# Minibinder variants against a mycothiol-dependent maleylpyruvate isomerase family enzyme

A phenylalanine in a target helix is the landmark of this site: leucines and valines lie around it, with charged residues towards the edges. The target is a maleylpyruvate isomerase family mycothiol-dependent enzyme from Micromonosporaceae, and the binder is a 69-residue minibinder. Every structure and affinity change below is a model's prediction, and none has been checked in the laboratory.

Target sequence: MSAPVVPREREALLAWFTASTRELLDALREAGPDRGCWTWWGPSQSPQTTGAIARHQLQQVAVHTYDAQVAVGDPQPLPVAVALDGVDEFLTTCVATTFPWPHEPAVVDYHATEGRSWWIRFSTDGASTARLPVPVATEDPAATRACARGTAHDLVMFCYGRIAMDALRLDGDRRVFEQLIAWEPGT
Starting binder sequence: MSELSRRIVRAWFSNESFDDFRLDDASFEEFLEILDFLLRYRFGEYLERLGPPDFPRFFSDDFRFFFRF

Here is the predicted structure of the unmutated complex.
Amino acid sequence: MSAPVVPREREALLAWFTASTRELLDALREAGPDRGCWTWWGPSQSPQTTGAIARHQLQQVAVHTYDAQVAVGDPQPLPVAVALDGVDEFLTTCVATTFPWPHEPAVVDYHATEGRSWWIRFSTDGASTARLPVPVATEDPAATRACARGTAHDLVMFCYGRIAMDALRLDGDRRVFEQLIAWEPGT
Amino acid sequence: MSELSRRIVRAWFSNESFDDFRLDDASFEEFLEILDFLLRYRFGEYLERLGPPDFPRFFSDDFRFFFRF
């Protein structure tokens, strides 16, 4: 396993970042969105393609821009479109994997105040997610149920561990969210 | 740059809402234009304001996947 060497000096870092950004974008433009490629995520609902890489990179830069804003004392809300896609992307890439859920089966709803909602199921077969509404027949009557409501910004920042669960409006069995925060699938 | 990409860029500079925009409506090239803008002109601007003590936080081993492709 290797990571790129990142310069520690300001001007070298900025030059490295500029060059790395150009290289990333040139490679994505050349490949187009449908080329299969290595991803750090294994099997999940997110495909292992250049398009999914680009989608993930957009969310990474959005979250890290927020982190940088916090560091300089100027936090800004994510644009709504970015935050909404960010919830969806995180669920499909990072959560909806084949790694077994080590707890009682659970079903969780996320509801963004902007009007978009998601359904997530956790079981020994892994996790899966879908946009709501879903067919009623997808219910697991034995599953623990929980629900989180907030702005898309707060939901995606909760996904990335930037805000605590008590910043969301939670209903149902809140232990599911503690279990989710502690879960480290497929490292 | 496409008209959609220009609208997104302008809204993010002005803090205007663009609630009627959806990322899944963007073509791949439009998506990459948005990604380019975010990297160069949003994150890049804040990166320039950070001091050396903050640099490892954004480029440590925990964030090594940021530019992996």
């Amino acid at each position: 396993m290797s990571a790129p060497v990142v310069p520690r000096e300001r001007e070298a870092l900025l030059a490295w970042f500029t060059a790395s950004t150009r290289e990333l974008l040139d490679a994505l433009r050349e490949a187009g969105p449908d080329r299969g490629c290595w991803t750090w995520w294994g099997p999940s609902q997110s495909p292992q393609t250049t398009g999914a890489i680009a989608r993930h990179q957009l969310q990474q830069v959005a979250v890290h821009t927020y982190d940088a804003q916090v560091a300089v004392g100027d936090p800004q809300p994510l644009p709504v479109a970015v935050a909404l896609d960010g919830v969806d992307e995180f669920l499909t890439t990072c959560v909806a994997t084949t790694f077994p859920w080590p707890h009682e089966p659970a079903v969780v709803d996320y509801h963004a105040t902007e009007g978009r909602s998601w359904w997530i199921r956790f079981s020994t077969d892994g996790a899966s997610t879908a946009r709501l509404p879903v067919p009623v027949a997808t219910e697991d009557p034995a599953a623990t149920r929980a629900c989180a409501r907030g702005t898309a910004h707060d939901l995606v920042m909760f996904c990335y561990g930037r805000i605590a669960m008590d910043a969301l409006r939670l209903d149902g069995d809140r232990r599911v969210f503690e279990q989710l925060i502690a879960w480290e699938p497929g490292t | 740059m496409s008209e959609l990409s220009r609208r997104i860029v302008r809204a993010w500079f002005s803090n205007e809402s663009f609630d009627d925009f959806r990322l899944d409506d963007a073509s791949f090239e439009e998506f990459l234009e948005i990604l380019d803008f975010l990297l160069r002109y949003r994150f890049g601007e804040y990166l320039e304001r950070l001091g050396p003590p903050d640099f490892p936080r954004f480029f440590s081993d925990d964030f090594r996947f940021f530019f992996r492709f």

The landmark is target Phe17. In the starting design, binder helix 2 crossed it with Leu39, Phe43 and Leu47, and helix 3 added Phe59 and Phe67. Binder Phe69, in the C-terminal tail, sat among target Leu24, Ala27, Leu28, Thr50 and Ile53. Polar contacts lay further out, including binder Glu29 with target Arg29 and binder Tyr46 with target Asp74. The starting design was the first template; a variant replaced it only if its predicted affinity was higher.

1. The variant p.Phe43Ile/p.Glu48Asp/p.Phe69Val was expected to reduce affinity strongly, so the template stayed. Phe43 had touched target Phe17, His64 and Thr65, Glu48 had sat by Leu14 with a backbone hydrogen bond to Arg10, and Phe69 had filled its tail pocket. The model found no reliable placement for the variant, so its new contacts cannot be read. Two aromatic rings were lost together, which may have cost greasy contact.

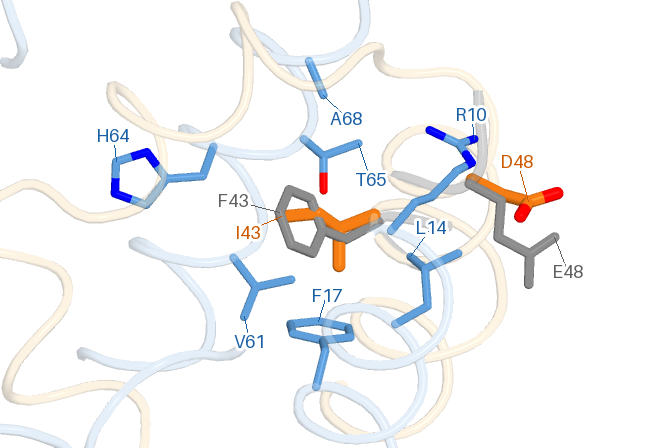
Binder p.Phe43Ile and p.Glu48Asp, with the old side chains in gray, the new ones in orange and target residues, including Arg10, Phe17 and His64, in blue. Only one of the repeated predictions is pictured each time, with dashes for its possible hydrogen bonds; the text follows the consensus of the predictions, so the two can differ.

2. The variant p.Glu29Pro/p.Tyr46Glu/p.Phe55Tyr left predicted affinity about level with the template, which was kept. On helix 2, Pro29 lost the salt bridge to target Arg29, while Glu46 gave up Asp74 for a hydrogen bond to Gln69. Tyr55, on helix 3, still met target Arg10 and Leu13. The lost and gained polar contacts may roughly have cancelled out.

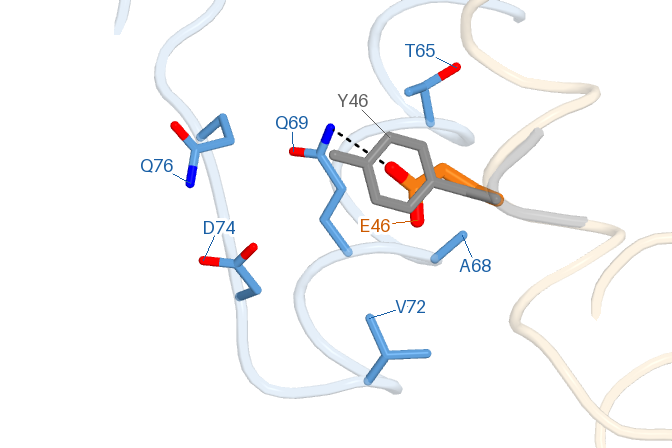
Binder p.Tyr46Glu near target Gln69, Val72 and Asp74.

3. With p.Arg22Met/p.Leu35Lys/p.Arg49Glu, predicted affinity decreased sharply and the template was unchanged. Loop residue Arg22 had sat near the like-charged target Arg116 and Arg131. On helix 2, Leu35 had nestled against target Leu25, Gln57 and Leu58, and Arg49 against Val72. No dependable pose emerged for the variant. A likely contributor was the charged lysine, poorly suited to the leucines around position 35.

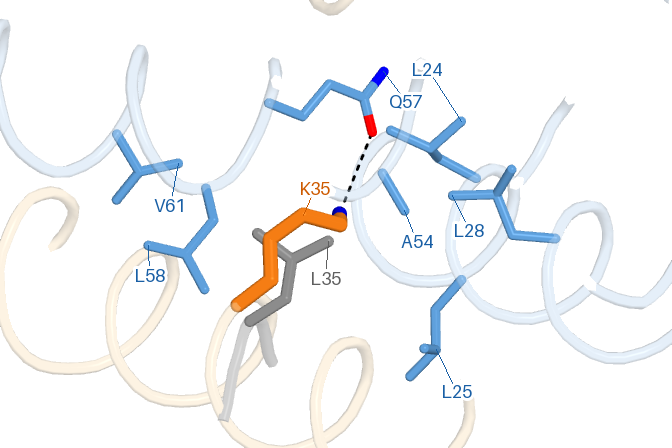
Binder p.Leu35Lys near target Leu25, Gln57 and Leu58.

4. For p.Leu47Met/p.Arg49Asn/p.Phe58Asp, predicted affinity was much lower than the template's, and the template stayed. Leu47 on helix 2 had covered target Leu14 and Phe17; Arg49 had lain along Val72; Phe58 on helix 3 had met His64, Asp67 and Ala68. The variant's pose was too uncertain to show what replaced these contacts. Aspartate at 58 would put a negative charge near target Asp67, a plausible source of repulsion.

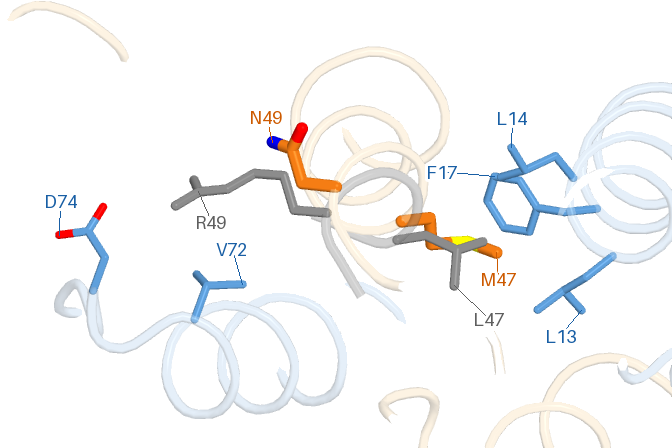
Binder p.Leu47Met and p.Arg49Asn near target Leu14, Phe17 and Val72.

5. The variant p.Glu48Leu/p.Phe58Asp/p.Phe66Asn was expected to reduce affinity, and the template was retained. Leu48 kept both the backbone hydrogen bond to target Arg10 and the contact with Leu14. On helix 3, however, Asp58 and Asn66 held no lasting target contact, whereas Phe66 had covered target Gln60 and Val61. Replacing two large aromatic side chains with small polar ones probably weakened this face.

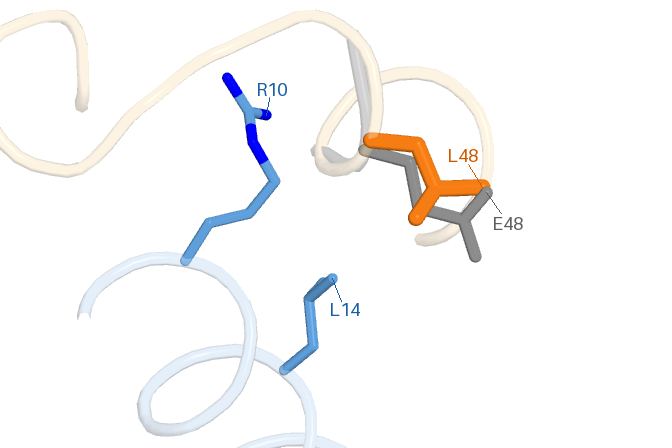
Binder p.Glu48Leu near target Arg10 and Leu14.

6. The variant p.Glu29Val/p.Phe43Arg/p.Phe59Gly was expected to reduce affinity strongly, leaving the template in place. Glu29 had paired with target Arg29, Phe43 had rested on Phe17, His64 and Thr65, and Phe59 on helix 3 had reached Val6, Leu13, Trp16 and Phe17. The variant could not be placed with confidence. Glycine has no side chain to fill the space of Phe59, which may be part of the cause.

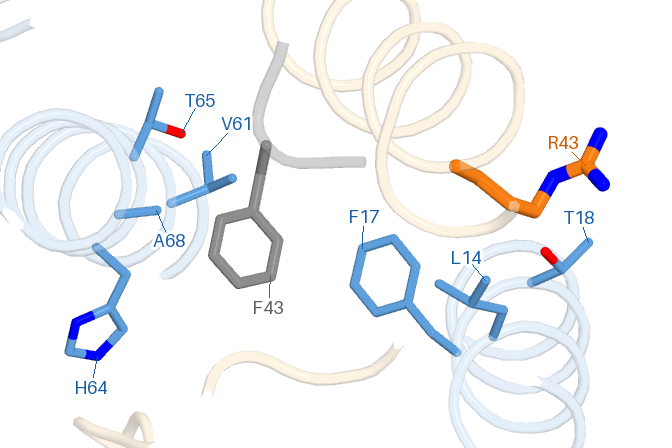
Binder p.Phe43Arg laid onto the earlier design's pose, near target Phe17, His64 and Thr65.

7. With p.Trp12Phe, predicted affinity increased, and this variant became the new template. Position 12 lies on helix 1, where Trp12 had touched target Pro79 and Val82. Phe12 kept the proline contact but not the valine one, and binder Arg40 newly met target Thr21. The smaller ring may simply fit better beside Pro79, though the contacts do not clearly explain the gain.

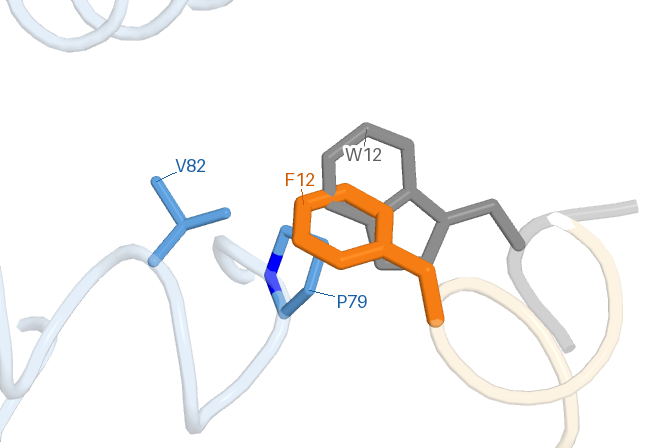
Binder p.Trp12Phe, with the old binder laid onto the new pose, near target Pro79 and Val82.

8. The variant p.Phe28Trp/p.Leu39Glu/p.Phe43Ile had much lower predicted affinity than the Phe12 template, which was kept. All three positions are on helix 2. Trp28 held the old contacts with target Leu28, Gly32, Pro33 and Ala54, and added Gly51 and a hydrogen bond to the backbone of Leu28. Glu39 lost Phe17 but bonded to Gln57; Ile43 kept Phe17 but lost His64 and Thr65. Charge placed at greasy position 39 is one likely cost.

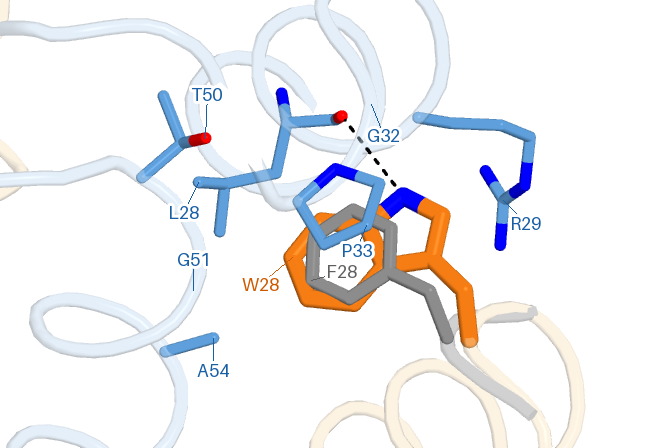
Binder p.Phe28Trp near target Leu28, Pro33 and Ala54.

9. For p.Phe31Leu/p.Phe55Leu/p.Arg64Ser, predicted affinity was essentially unchanged, and the template stayed. Leu31 on helix 2 made only slight contact with target Arg55 and Leu58 and lost Ala54. On helix 3, Leu55 still met Arg10, Leu13 and Leu14, and Ser64 still met Trp16. Binder Asp24 also gained a salt bridge with target Arg131, which may have offset the thinner contact at 31.

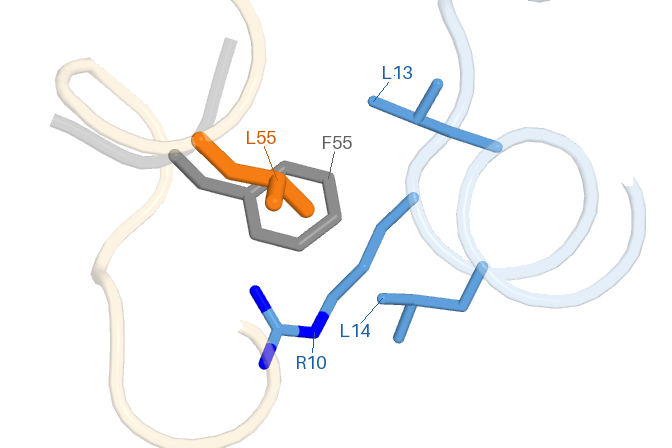
Binder p.Phe55Leu near target Arg10, Leu13 and Leu14.

10. The variant p.Phe28His/p.Pro52Glu/p.Pro56Leu was expected to enhance affinity, and it became the template. His28 on helix 2 kept target Gly32 and Pro33, gave up Leu28's side chain and Ala54, and hydrogen-bonded to the backbone of Leu28. At helix 3, Glu52 formed a salt bridge with target Arg10, where Pro52 had made no steady contact, and Leu56 grazed Leu13. The new opposite-charge pair is a reasonable contributor, but the three effects were not separated.

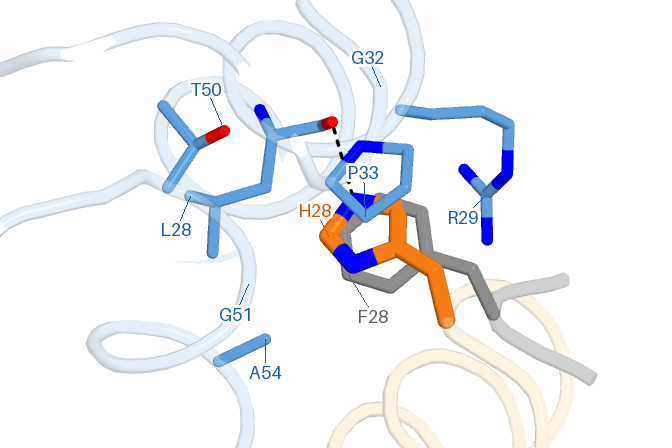
Binder p.Phe28His near target Leu28, Gly32 and Pro33.

11. With p.His28Phe/p.Glu52Arg/p.Phe55Leu, predicted affinity decreased sharply and the template was unchanged. Phe28 regained target Leu28 and Ala54 but lost the backbone hydrogen bond. Arg52 merely brushed Leu13, and Leu55 left Arg10, Leu13 and Leu14 for a faint touch on Ala68 as the whole pose moved. Arginine at 52 would face target Arg10 with like charge, probably unfavorably.

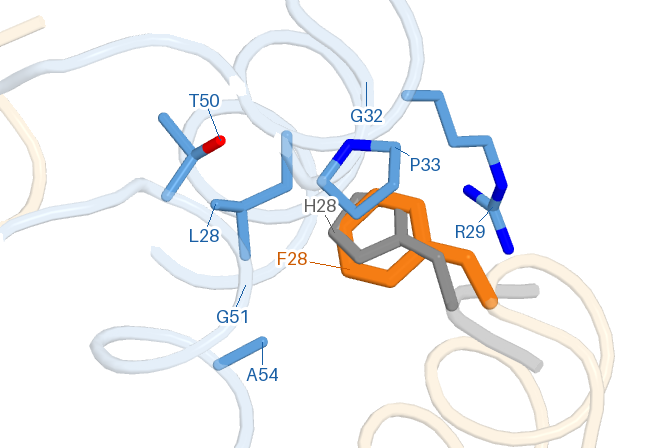
Binder p.His28Phe near target Leu28, Pro33 and Ala54.

12. For p.Phe12Met/p.Phe31Gln/p.Leu32Trp, predicted affinity was lower, so the template remained. Met12 kept target Pro79 but lost Val82. On helix 2, Gln31 had only weak contact with Arg55 and Leu58, while Trp32 kept Leu28 and Arg29 and added Gly32 and Pro33. His28 lost its hydrogen bond to the backbone of Leu28. Polar glutamine probably replaced the greasy ring at 31 poorly.

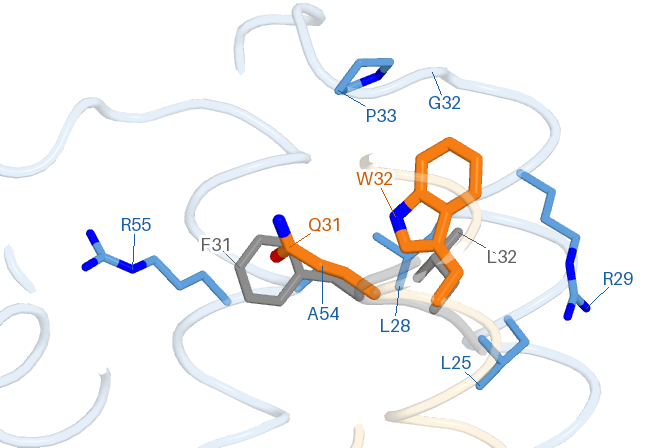
Binder p.Leu32Trp and p.Phe31Gln near target Leu28, Pro33 and Arg55.

13. The variant p.Arg49Glu/p.Leu56Phe/p.Phe69His was expected to reduce affinity strongly, and the template was kept. Glu49 made slight contact with target Arg10 and Val72, and Phe56 met Leu13 more fully than Leu56 had. His69 lost the tail pocket of Ala27, Leu28, Thr50 and Ile53, and the binder shifted on the target. Histidine is more polar than phenylalanine, which may suit that pocket less.

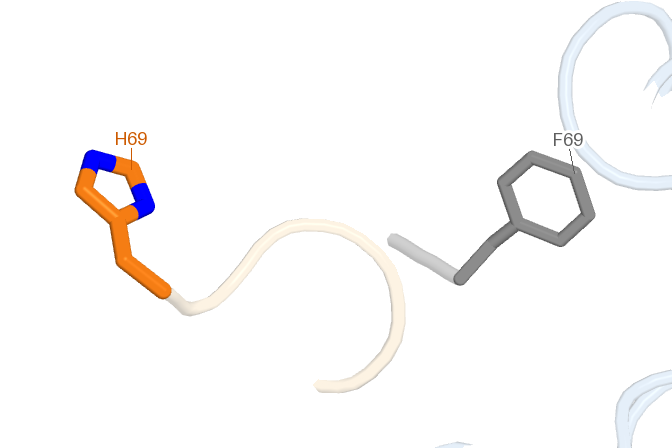
Binder p.Phe69His, with the old binder laid onto the new pose and no target residue close enough to be drawn.

14. The variant p.Phe55Leu had lower predicted affinity, and the template stayed. Leu55, on helix 3, met the same target residues as Phe55: Arg10, Leu13 and Leu14. Elsewhere, binder Ala11 lost target Pro79 and Arg22 lost Leu84. The listed contacts do not account for the drop, although losing the larger aromatic surface may have mattered.

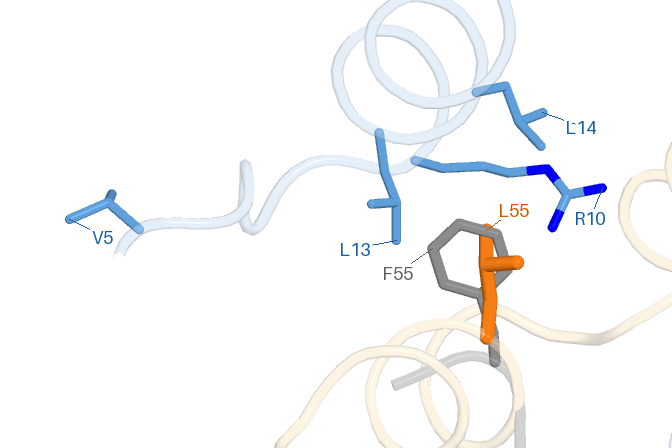
Binder p.Phe55Leu near target Arg10, Leu13 and Leu14.

15. With p.Glu52Pro/p.Phe63Tyr/p.Phe69Val, predicted affinity decreased, leaving the template in place. Pro52 lost the salt bridge to target Arg10. Tyr63 on helix 3 kept His64, lost Phe17 and gained a hydrogen bond to Asp67. Val69 held nothing steadily in the tail pocket, perhaps because it is smaller than phenylalanine.

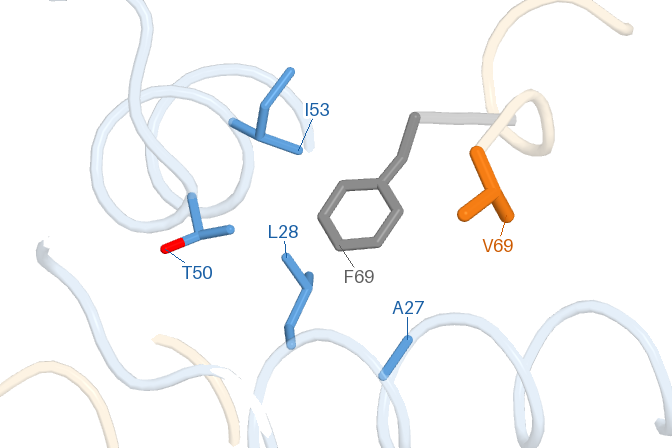
Binder p.Phe69Val near target Ala27, Leu28, Thr50 and Ile53.

16. The variant p.Phe63Ser was expected to reduce affinity, so the template was retained. Phe63 had touched target Phe17 and His64 from helix 3; Ser63 reached neither. A small polar side chain probably could not replace the aromatic surface.

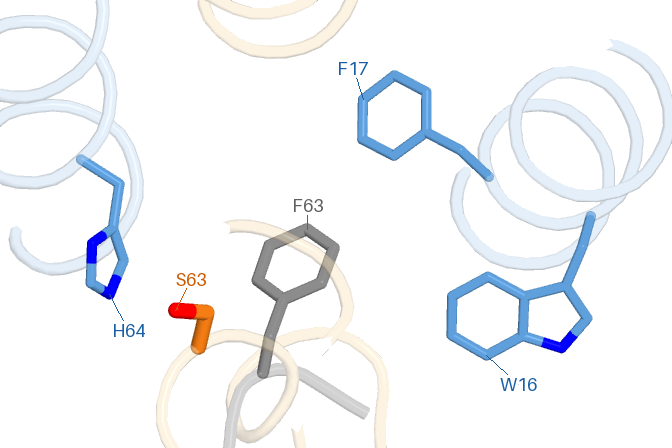
Binder p.Phe63Ser near target Trp16, Phe17 and His64.

17. For p.His28Phe/p.Tyr46Phe/p.Glu52Leu, predicted affinity was much lower, and the template was unchanged. Phe28 recovered target Leu28 and Ala54 without the backbone hydrogen bond. Phe46 still lay against Gln69 and Val72 but lost Asp74, and Leu52 only skimmed Arg10. The shared loss of polar partners is a likely factor.

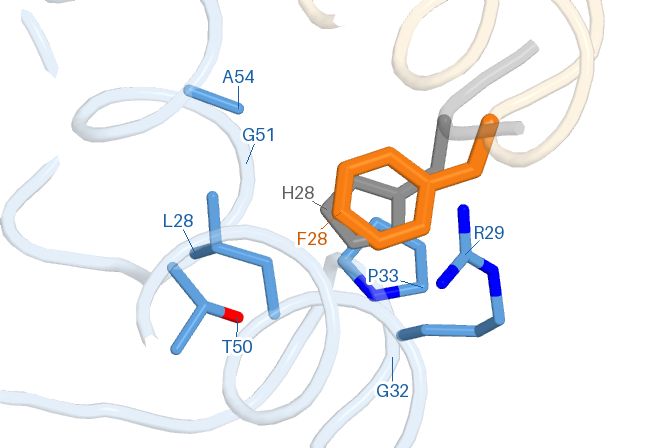
Binder p.His28Phe near target Leu28, Pro33 and Ala54.

18. The variant p.Arg22Thr/p.Leu50Met/p.Asp62His was expected to enhance affinity, and it became the template. Loop residue Thr22 lightly touched target Ala81 and Arg116, removing the like charge beside Arg116. Met50 preserved the backbone hydrogen bond to Arg10 and the contacts with Ala68 and Val72. On helix 3, His62 gained a hydrogen bond to His64 and contact with Asp67. Relief of repulsion at 22 may have helped, but no substitution was tested separately.

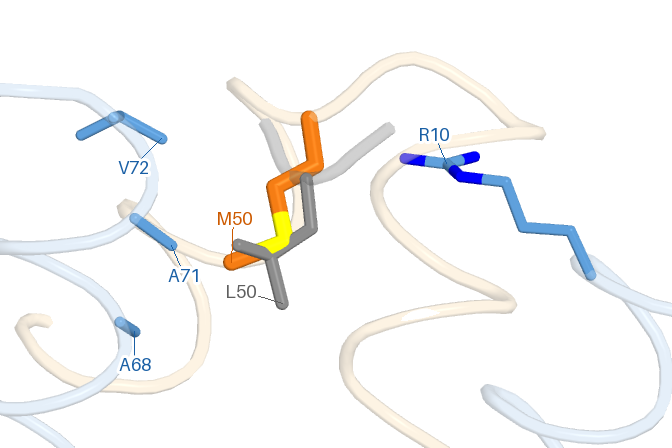
Binder p.Leu50Met near target Arg10, Ala68 and Val72.

That last variant was the best overall, with predicted affinity far above the starting design's. It carried p.Trp12Phe/p.Arg22Thr/p.Phe28His/p.Leu50Met/p.Pro52Glu/p.Pro56Leu/p.Asp62His.

Final binder sequence: MSELSRRIVRAFFSNESFDDFTLDDASHEEFLEILDFLLRYRFGEYLERMGEPDFLRFFSDHFRFFFRF

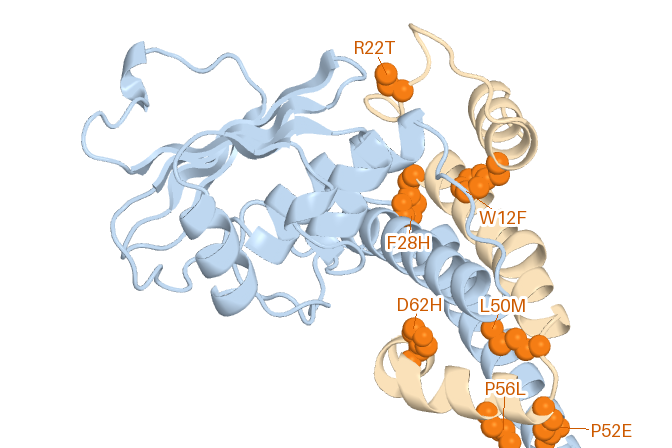
The whole final complex, with the target in pale blue, the binder in pale orange and the side chains that differ from the start as orange spheres.

**What this target wants from a binder**

The predictions favored a broad greasy face around target Phe17, built from binder Leu39, Phe43, Leu47 and Phe59, with Phe69 in the tail. Every variant that altered one of these had lower predicted affinity, though always alongside other substitutions. Leu35 appeared to want the same greasy character. On helix 3, the evidence was cleanest for Phe63, where serine alone was unfavorable, and for Phe55, where leucine alone was too; in mixed variants, leucine or tyrosine at 55 came out level. Phenylalanine at 12 was the one gain seen in isolation.

Polar groups were favored at the rim. Histidine at 28 and glutamate at 52 arrived together in a better variant, and variants reversing either fared worse, always in company. Histidine at 62 and an uncharged residue at 22 also came with a gain. Tyr46 could reach target Asp74, but glutamate there was tolerated in one mixture. The predictions advised against charge at 35 or 39, aspartate at 58, small or polar replacements at 69, and acid or asparagine in place of Arg49, with the caution that none of these was tested alone.